An antibody Fv against a YtkA-like domain

The surface covered by this antibody was a patch of strands and loops on a YtkA-like domain-containing protein from Rhodobacterales, where small residues and accessible backbone lay among charged side chains. All structures here were computed, and each statement about binding is a prediction drawn from a modeled interface, not a measurement.

The target sequence: MSTRISRRAILISIPGAVVFARGAAAGLFTKALPGDLDLSLVRLSRGGLYRAELAPDATPITLRQMQVWTVTLQTAAGAPVTQAGIAISGGMPQHGHGLPTAPQVTKNLGNGRYLIEGVKFNMRGWWTFELAVDAAGGADVVTFNIIL

The starting heavy and light chains: VH: QVQLVQSGAEVKKPGSSVKVSCKASGGTSSGRNFSWVRQAPGQGLEWMGWIASGSSKTNYAQKFQGRVIITADESSNTAYMELNSLKSEDTAVYYCAKLGFEYNSNGGPSPDVLYWIWGQGTMVTVSS VL: DIVLTQTPLSLPVSLGDQASISCRSSQSVLYDGADELLHWYLQKPGQSPKLLIYKASNRASGVPDRFSGSGSGTDFTLKISRVEAEDLGVYFCSQEGEGFRMTFGAGTKLELK

Computed backbone of the complex, before any changes:
Amino acid sequence: MSTRISRRAILISIPGAVVFARGAAAGLFTKALPGDLDLSLVRLSRGGLYRAELAPDATPITLRQMQVWTVTLQTAAGAPVTQAGIAISGGMPQHGHGLPTAPQVTKNLGNGRYLIEGVKFNMRGWWTFELAVDAAGGADVVTFNIIL
Amino acid sequence: QVQLVQSGAEVKKPGSSVKVSCKASGGTSSGRNFSWVRQAPGQGLEWMGWIASGSSKTNYAQKFQGRVIITADESSNTAYMELNSLKSEDTAVYYCAKLGFEYNSNGGPSPDVLYWIWGQGTMVTVSS
Amino acid sequence: DIVLTQTPLSLPVSLGDQASISCRSSQSVLYDGADELLHWYLQKPGQSPKLLIYKASNRASGVPDRFSGSGSGTDFTLKISRVEAEDLGVYFCSQEGEGFRMTFGAGTKLELK
């Protein structure tokens, strides 16, 4: 059972919980870590319209540092998607809060590549990173899972 | 706000076909995804299929596979649903719905855009 | 396909009552990395469905805070803390899957006693 969270990054205090033990929440709910998470940084979108690849600017992905990532966006057939509107969201499903920042595409690099600035992760654990894509092929969504 | 306007009510005989149109107008929504859902009188909602018009990719509900054809015309911003071999149980209100994106202050689509904008419905009556 | 079972199918109430509607899925609702893609709609006579709750617990814009959604996995609940006359109608749950495939519950009619 889990507590549902609005799109905005909100730290939710669970009633009756004492927040001093990681992974424990008295009386209220966090999502369990799914056993079958796909951790690939290359994924198909939900409608199957696009293939997206994330490229972090460091390996391993840094904690608590503002960083700049690249996304490569292609059609399912492998053609670059050069004219896309892309919105970024994400958060920690087990903790019910969003990203600590508001990442944005700041440059179209050509050949289906886009620069994402303002990426930051402020704690260890399971994060989602979601792209909402609007392009000539249609609208779609791709979600990535990251464990830090 | 995008509005979806559907073609008018139709009365059809069993064995014939119907083609319902859905035109998107107004607003600045750039989404190209249309879904078709029907509702028989006094009954619940039944998803028929979906199209991403820019790619012409379609997905159909198994119940309608082989009888439904969903198409779109990007130049007129219009989607179509054709249902063939009509039977009396196909009497229903047919709705189109479009995935709505709202743009944020930075010009991109809003995160977590998951709501559908619905047309007014088209009554199709199949009777002999 | 995922089957959504709503209970009750009819819910007679007095104005001011709390109402609770259940939606149970035949298998886990598609997980998109953050939330289950389970939604609640209200349909009034002669109207198209109107979105109330998306992703199990998020209120759509303009929806009063007396509406709340909860649940995960296969069991979901819509609650109305204090029913008003404008809340009467038929409530549907829906889910979205891969390829934007959708299914709907059969509906729950919220009506006056």
């Amino acid at each position: 059972m889990s507590t549902r969270i609005s799109r905005r990054a909100i730290l939710i205090s669970i009633p009756g919980a004492v927040v001093f033990a990681r992974g424990a929440a008295a009386g209220l709910f966090t999502k369990a870590l799914p056993g079958d998470l796909d951790l690939s940084l290359v994924r198909l979108s939900r409608g199957g319209l696009y293939r997206a690849e994330l490229a972090p600017d460091a390996t391993p992905i840094t904690l608590r540092q503002m960083q700049v990532w690249t996304v490569t966006l292609q059609t399912a057939a492998g053609a670059p998607v050069t004219q896309a509107g892309i919105a970024i969201s994400g958060g920690m499903p087990q903790h019910g809060h969003g990203l600590p920042t508001a990442p944005q595409v700041t440059k179209n690099l050509g050949n289906g590549r886009y620069l994402i600035e303002g990426v930051k992760f402020n704690m260890r654990g399971w994060w989602t990173f979601e792209l909402a894509v609007d392009a000539a092929g249609g609208a779609d969504v791709v979600t990535f899972n990251i464990i830090l | 706000q995008v509005q979806l306007v559907q073609s008018g009510a139709e009365v059809k005989k069993p064995g014939s076909s119907v083609k319902v149109s859905c035109k998107a107008s107004g607003g600045t929504s750039s989404g190209r995804n249309f879904s078709w859902v029907r509702q028989a009188p006094g009954q619940g909602l039944e998803w028929m299929g979906w199209i991403a018009s820019g790619s012409s990719k379609t997905n159909y509900a198994q119940k309608f596979q082989g009888r439904v054809i969903i198409t779109a015309d990007e130049s007129s911003n219009t989607a179509y649903m054709e249902l063939n071999s009509l039977k009396s149980e196909d009497t229903a209100v047919y709705y189109c719905a479009k995935l709505g994106f709202e743009y944020n202050s930075n010009g991109g689509p809003s995160p977590d855009v998951l709501y559908w904008i619905w047309g007014q419905g088209t009554m199709v009556t199949v009777s002999s | 396909d995922i089957v959504l079972t709503q209970t009750p199918l009819s819910l007679p109430v007095s104005l001011g009552d709390q109402a609770s509607i259940s939606c149970r899925s035949s298998q886990s609702v598609l997980y998109d990395g953050a939330d289950e893609l389970l939604h609640w709609y209200l349909q009034k006579p002669g109207q198209s469905p109107k979105l109330l709750i998306y992703k199990a617990s998020n209120r759509a814009s303009g929806v009063p805070d007396r509406f709340s959604g909860s649940g995960s996995g296969t069991d979901f609940t819509l609650k109305i803390s204090r029913v008003e006359a404008e809340d009467l109608g038929v409530y549907f749950c829906s889910q979205e899957g891969e390829g934007f495939r959708m299914t709907f519950g059969a509906g729950t009619k919220l009506e006056l006693k």

Numbering runs sequentially along each chain, not by an antibody convention. A script chose the changes, applying each set to the current lead, initially the starting design.

1. We began with light p.Glu36Phe in CDR-L1, where the glutamate only grazed target Lys31. Predicted affinity was essentially unchanged, and the starting design remained the current lead. The pose moved, but phenylalanine also just brushed Lys31, suggesting that neither side chain contributed much in this setting.

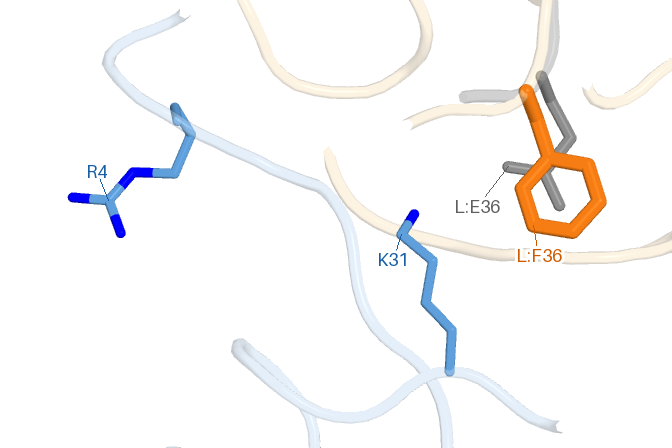
Light p.Glu36Phe near target Arg4 and Lys31, with the old side chain gray, the new one orange and target residues blue. Throughout, dashed lines are the polar contacts of just the one model drawn; the description keeps to bonds found in a majority of the models.

2. This variant combined light p.Asp32Val, p.Ser57Thr and p.Phe100Leu. Asp32 had skimmed target Thr143, Ser57 had skimmed target Arg4, and Phe100 had rested against target Arg46, Gly47 and Asp140. The variant came out about level in the prediction and was not kept. In a shifted pose, Val32 met target Glu130, Thr57 had no stable partner, and Leu100 retained Arg46 and Gly47 but not Asp140. Light Ala34 also reached target Gly96, so gains and losses may have canceled.

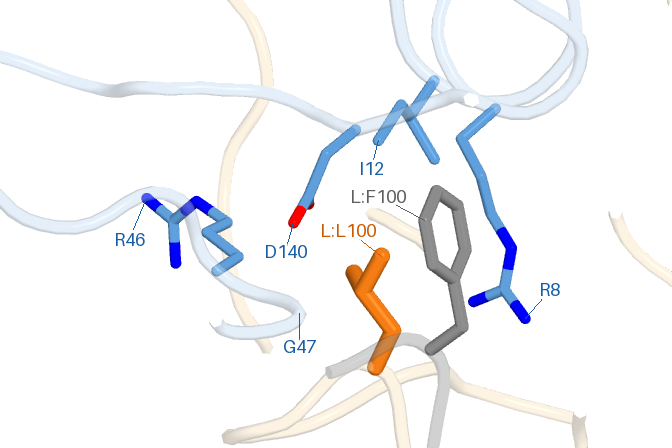
Light p.Phe100Leu, with the old binder overlaid on the new pose, near target Arg46, Gly47 and Asp140.

3. Heavy p.Pro109Ile replaced a CDR-H3 proline lying against the target strand at Gly85, Ile86 and Ala87. It was predicted to improve binding and became the current lead. Isoleucine covered the same residues, but the antibody resettled: light Tyr31 met target Pro93, and the light Gly33 backbone hydrogen-bonded to target Thr128 and Glu130. Heavy Tyr103 and Asn106 lost their hydrogen bonds to target Asp134 and Gln104, respectively, and light Leu37 left target Arg46. A branched hydrophobe may suit this strand, or removing the proline may have freed the loop.

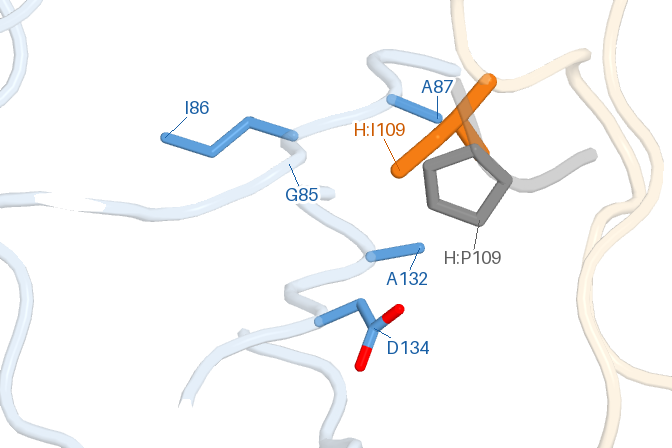
Heavy p.Pro109Ile beside target Gly85, Ile86, Ala87, Ala132 and Asp134.

4. Heavy p.Ser29Phe and p.Tyr103Arg came together with light p.Glu36Ser. Ser29 had no steady partner, Tyr103 lightly touched target Asp134, and Glu36 by now formed a salt bridge with target Lys31. Predicted affinity decreased, and the changes were dropped. None of the new residues held a contact, although heavy Ile109 reached target Ala132 as the pose shifted. The lost salt bridge was a plausible cost, but it was not tested separately.

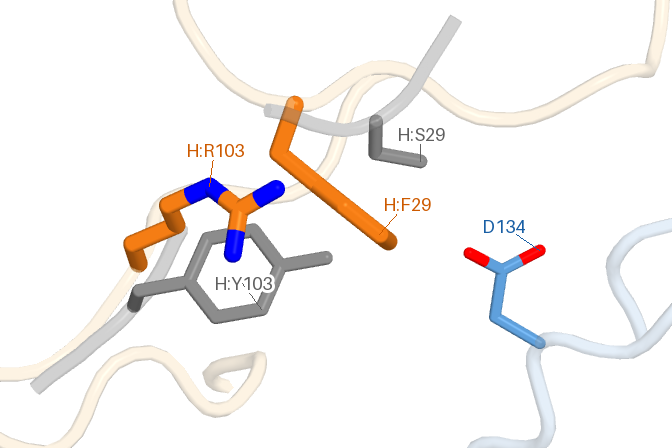
Heavy p.Tyr103Arg and p.Ser29Phe, shown with target Asp134.

5. Heavy p.Leu99Phe enlarged a CDR-H3 residue that had no lasting contact with the target. Predicted binding stayed about the same, and the current lead stood. Despite some movement of the pose, phenylalanine did not engage the target either, which probably explains the indifference.

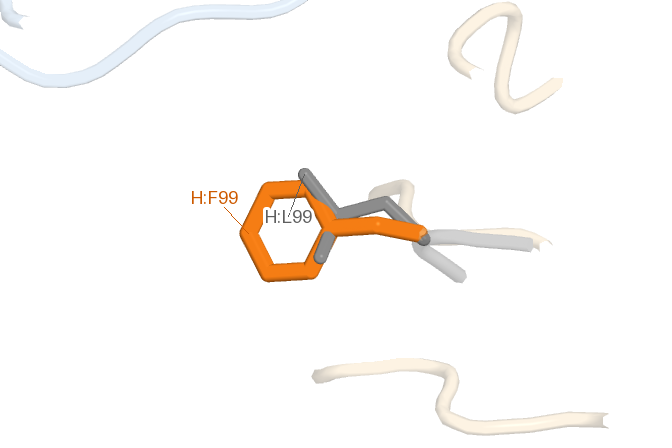
Heavy p.Leu99Phe, with the old binder overlaid on the new pose and no target residue close enough to draw.

6. Heavy p.Lys57Gln altered a CDR-H2 lysine that lay against target Gly48 and Leu49. The variant was expected to be a much weaker binder and was discarded. No reliable pose emerged, so its contacts could not be read. Lysine's long aliphatic stem may cover the leucine better than glutamine can, though its charge could also have mattered.

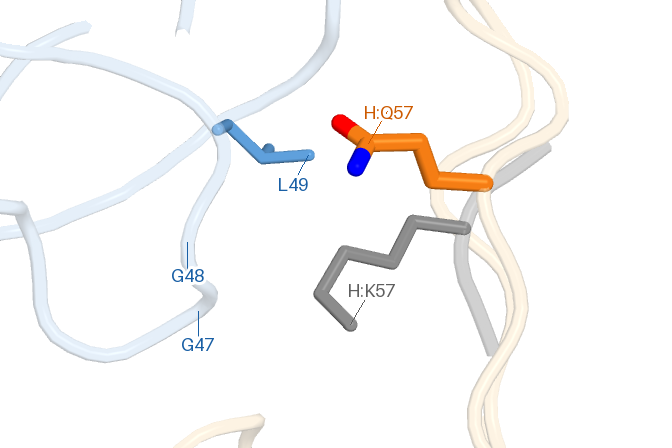
Heavy p.Lys57Gln with target Gly47, Gly48 and Leu49.

7. With heavy p.Asn33Phe we turned to CDR-H1, where the asparagine nestled against target Ala139 and hydrogen-bonded to its backbone. The change was predicted to impair binding severely and was set aside. The complex could not be placed with confidence. Phenylalanine cannot make that hydrogen bond, which was one likely cost.

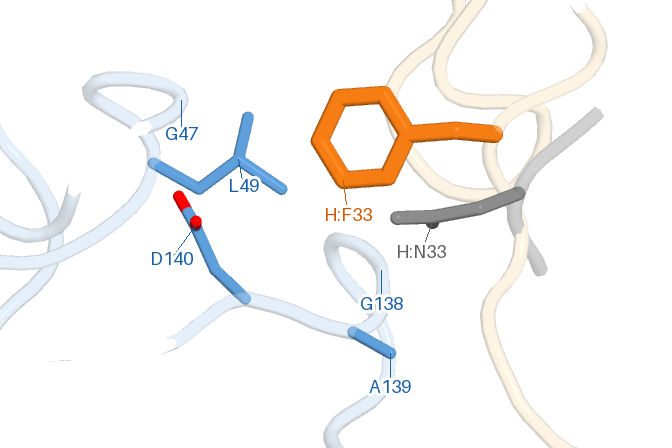
Heavy p.Asn33Phe near target Gly138, Ala139 and Asp140.

8. Heavy p.Gly31Ser in CDR-H1 joined heavy p.Leu99Phe and p.Val113Ile in CDR-H3, all at positions without steady target contacts. This variant came out ahead in the prediction and became the current lead. The new side chains found no stable partners either, but the pose adjusted and heavy Arg32 settled against target Ala136. An indirect effect on loop shape is possible. Phe99 alone had made little difference, and we cannot assign the gain to any single change.

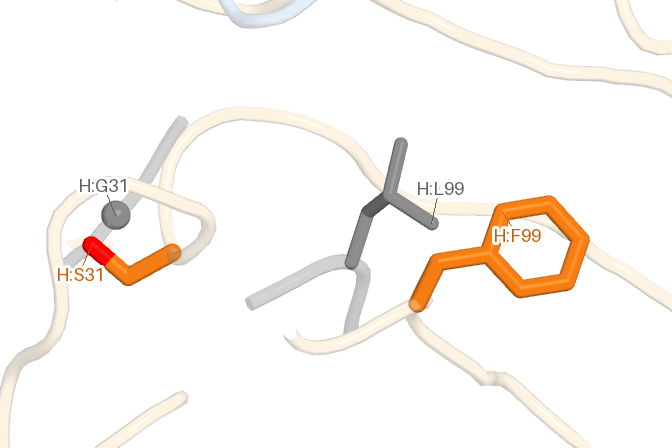
Heavy p.Leu99Phe and p.Gly31Ser, with no target residue close enough to draw.

9. Heavy p.Asn33Ile put a branched hydrophobe in place of the asparagine that touched target Ala139 and bonded to its backbone. Predicted affinity decreased sharply, and the asparagine stayed. There was no trustworthy pose. Isoleucine is much nearer asparagine's size than phenylalanine is, so the missing polar group looked a likelier cause than bulk alone.

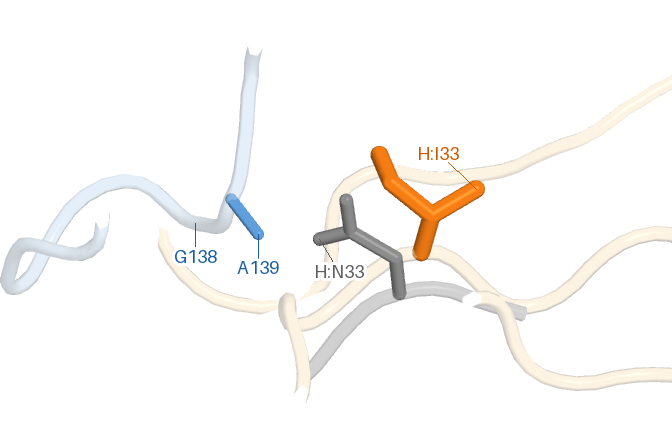
Heavy p.Asn33Ile, overlaid on the earlier pose, beside target Gly138 and Ala139.

10. Light p.Tyr31Leu exchanged a CDR-L1 ring that leaned on target Lys31, Pro93 and Trp126. The variant was expected to be a weaker binder and was not adopted. In the altered pose, leucine lay against target Arg46 instead, light Ala34 lost target Gly96, and heavy Ser30 gained a hydrogen bond to target Asp134. Flat aromatic rings stack well on proline and tryptophan, and leucine apparently could not substitute.

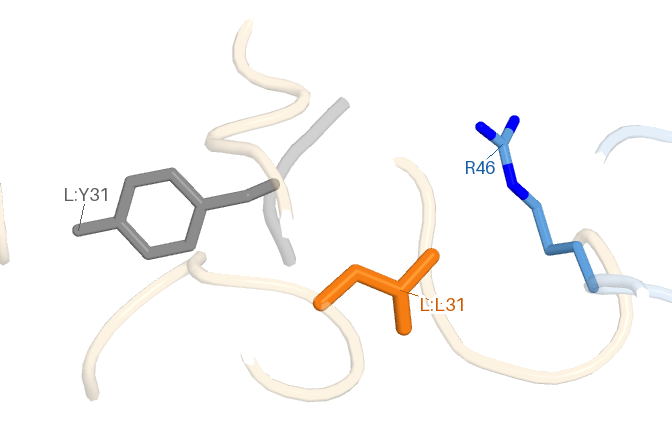
Light p.Tyr31Leu, with the old binder overlaid on the new pose, near target Arg46.

11. Heavy p.Asn33Gly removed the side chain that packed and hydrogen-bonded at target Ala139. This variant came out far behind in the prediction and was rejected. It too lacked a dependable pose. Large, medium and absent side chains had now fared alike, pointing to their shared inability to make asparagine's hydrogen bond.

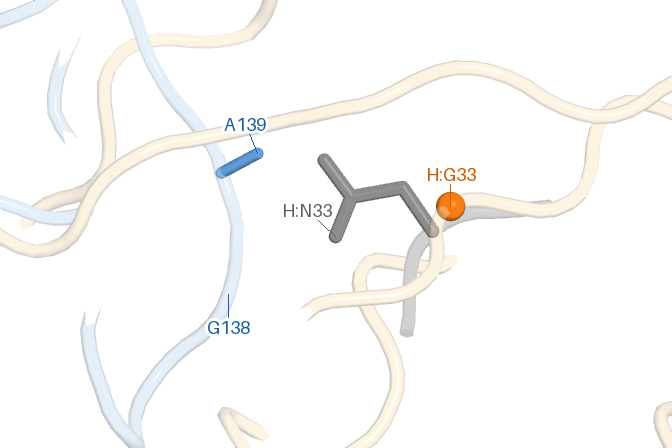
Heavy p.Asn33Gly, overlaid on the earlier pose, beside target Gly138 and Ala139.

12. Heavy p.Asn106His changed a CDR-H3 residue resting on target Gln104. It was predicted to impair binding, so the current lead held. The pose moved and histidine kept no steady contact. Its larger ring may have fitted less easily beside the glutamine than the compact amide did.

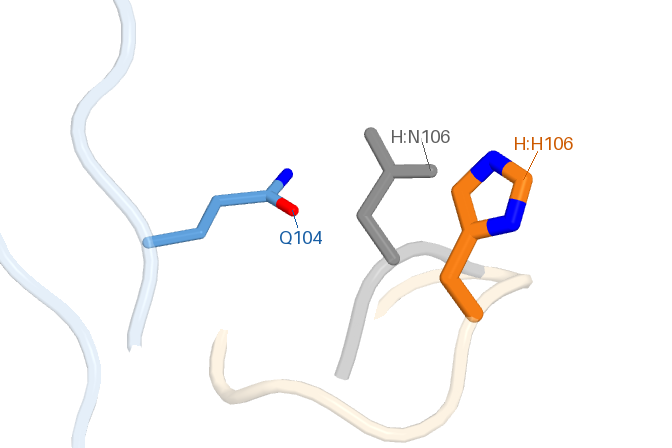
Heavy p.Asn106His with target Gln104.

13. Heavy p.Asn33Ile, p.Asn59Leu and p.Ile109Gly were made together. Asn33 had held target Ala139, Asn59 had grazed target Gly47, and Ile109 had covered target Ala87 and Ala132. Predicted affinity decreased steeply, and nothing was carried forward. No credible pose was found. Since p.Asn33Ile had done the same alone, we learned little about the other changes.

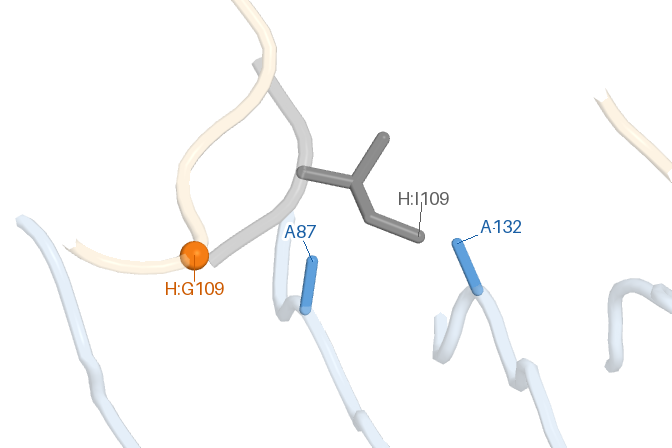
Heavy p.Ile109Gly, overlaid on the earlier pose, beside target Ala87 and Ala132.

14. Heavy p.Ser110Leu replaced a CDR-H3 serine with no steady hold on the target. The variant was expected to be a stronger binder and took over as the current lead. Leucine made no stable contact itself, but in the adjusted pose heavy Phe101 gained packing against target Asp134 and Val141, and heavy Ser30 hydrogen-bonded to Asp134. Light Ala34 lost target Gly91. The leucine may have helped by reseating its loop.

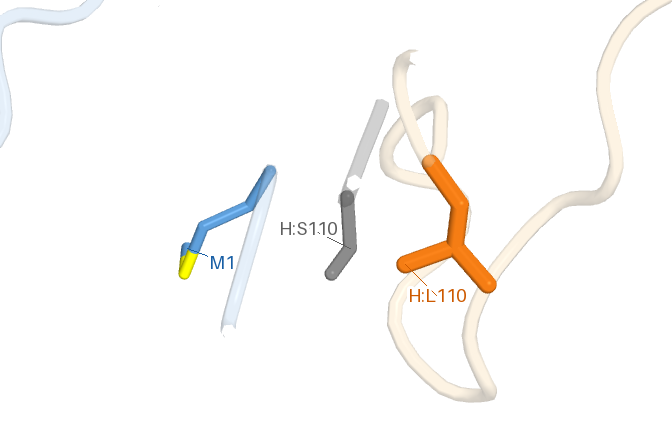
Heavy p.Ser110Leu, shown with target Met1.

15. This variant carried heavy p.Ser31Thr, p.Phe101Arg and p.Tyr103Asp. Ser31 had brushed target Asp134, Tyr103 had hydrogen-bonded to it, and Phe101 had spread across target Ala132, Val133, Asp134, Ala139 and Val141. The set was predicted to impair binding greatly and was not kept. The pose shifted, leaving every new residue without a steady partner. Heavy Ser30, Arg32 and Ile109 also lost target Asp134, Ala136 and Ile86, respectively. Putting charges in place of rings on a largely nonpolar patch was a likely cause, though no change was isolated.

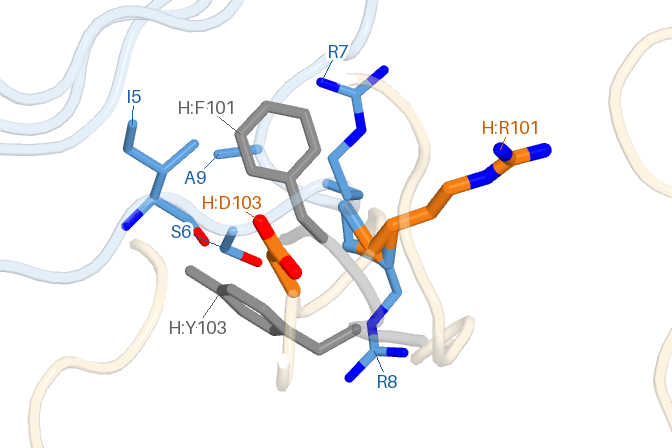
Heavy p.Phe101Arg and p.Tyr103Asp, with the old binder overlaid on the new pose, near target residues Ile5 to Ala9.

The best design overall was variant 14, carrying heavy p.Gly31Ser, p.Leu99Phe, p.Pro109Ile, p.Ser110Leu and p.Val113Ile with an unchanged light chain. It came out far ahead of the start in the prediction, with moderate confidence in its interface.

Its sequences: VH: QVQLVQSGAEVKKPGSSVKVSCKASGGTSSSRNFSWVRQAPGQGLEWMGWIASGSSKTNYAQKFQGRVIITADESSNTAYMELNSLKSEDTAVYYCAKFGFEYNSNGGILPDILYWIWGQGTMVTVSS VL: DIVLTQTPLSLPVSLGDQASISCRSSQSVLYDGADELLHWYLQKPGQSPKLLIYKASNRASGVPDRFSGSGSGTDFTLKISRVEAEDLGVYFCSQEGEGFRMTFGAGTKLELK

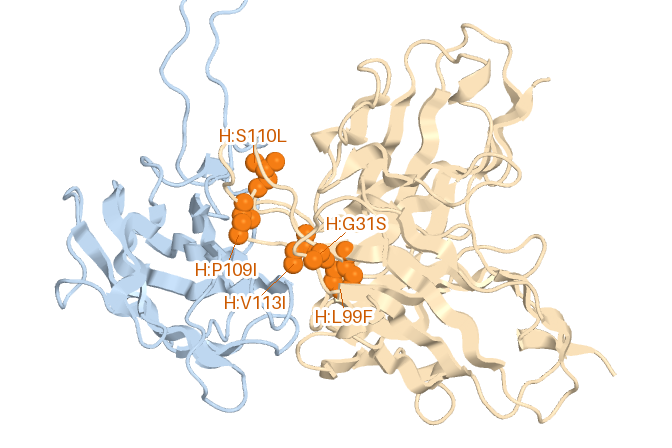
The final complex, with the target pale blue, the binder pale orange and side chains differing from the start as orange spheres.

So what did this target want? The predictions favored asparagine at heavy 33, bonding to the target's Ala139 backbone, and lysine at heavy 57, against target Leu49. They favored hydrophobic cover on the target strands: heavy Ile109 over Gly85 to Ala87, and heavy Phe101 and Ile113 around Ala139 and Val141, although the latter pair were never tested singly. An aromatic ring at light 31 suited target Pro93, and heavy Asn106 was preferred to histidine. Leucine at heavy 110 appeared to help indirectly.

In the final model, heavy Ser30 and Tyr103 hydrogen-bonded to target Asp134, while light Glu36 paired with target Lys31, and light Asp32 and Glu96 with target Arg46. The predictions argued most strongly against losing the amide at heavy 33, trading heavy Lys57 for glutamine, and the combination that put charges in place of the CDR-H3 rings.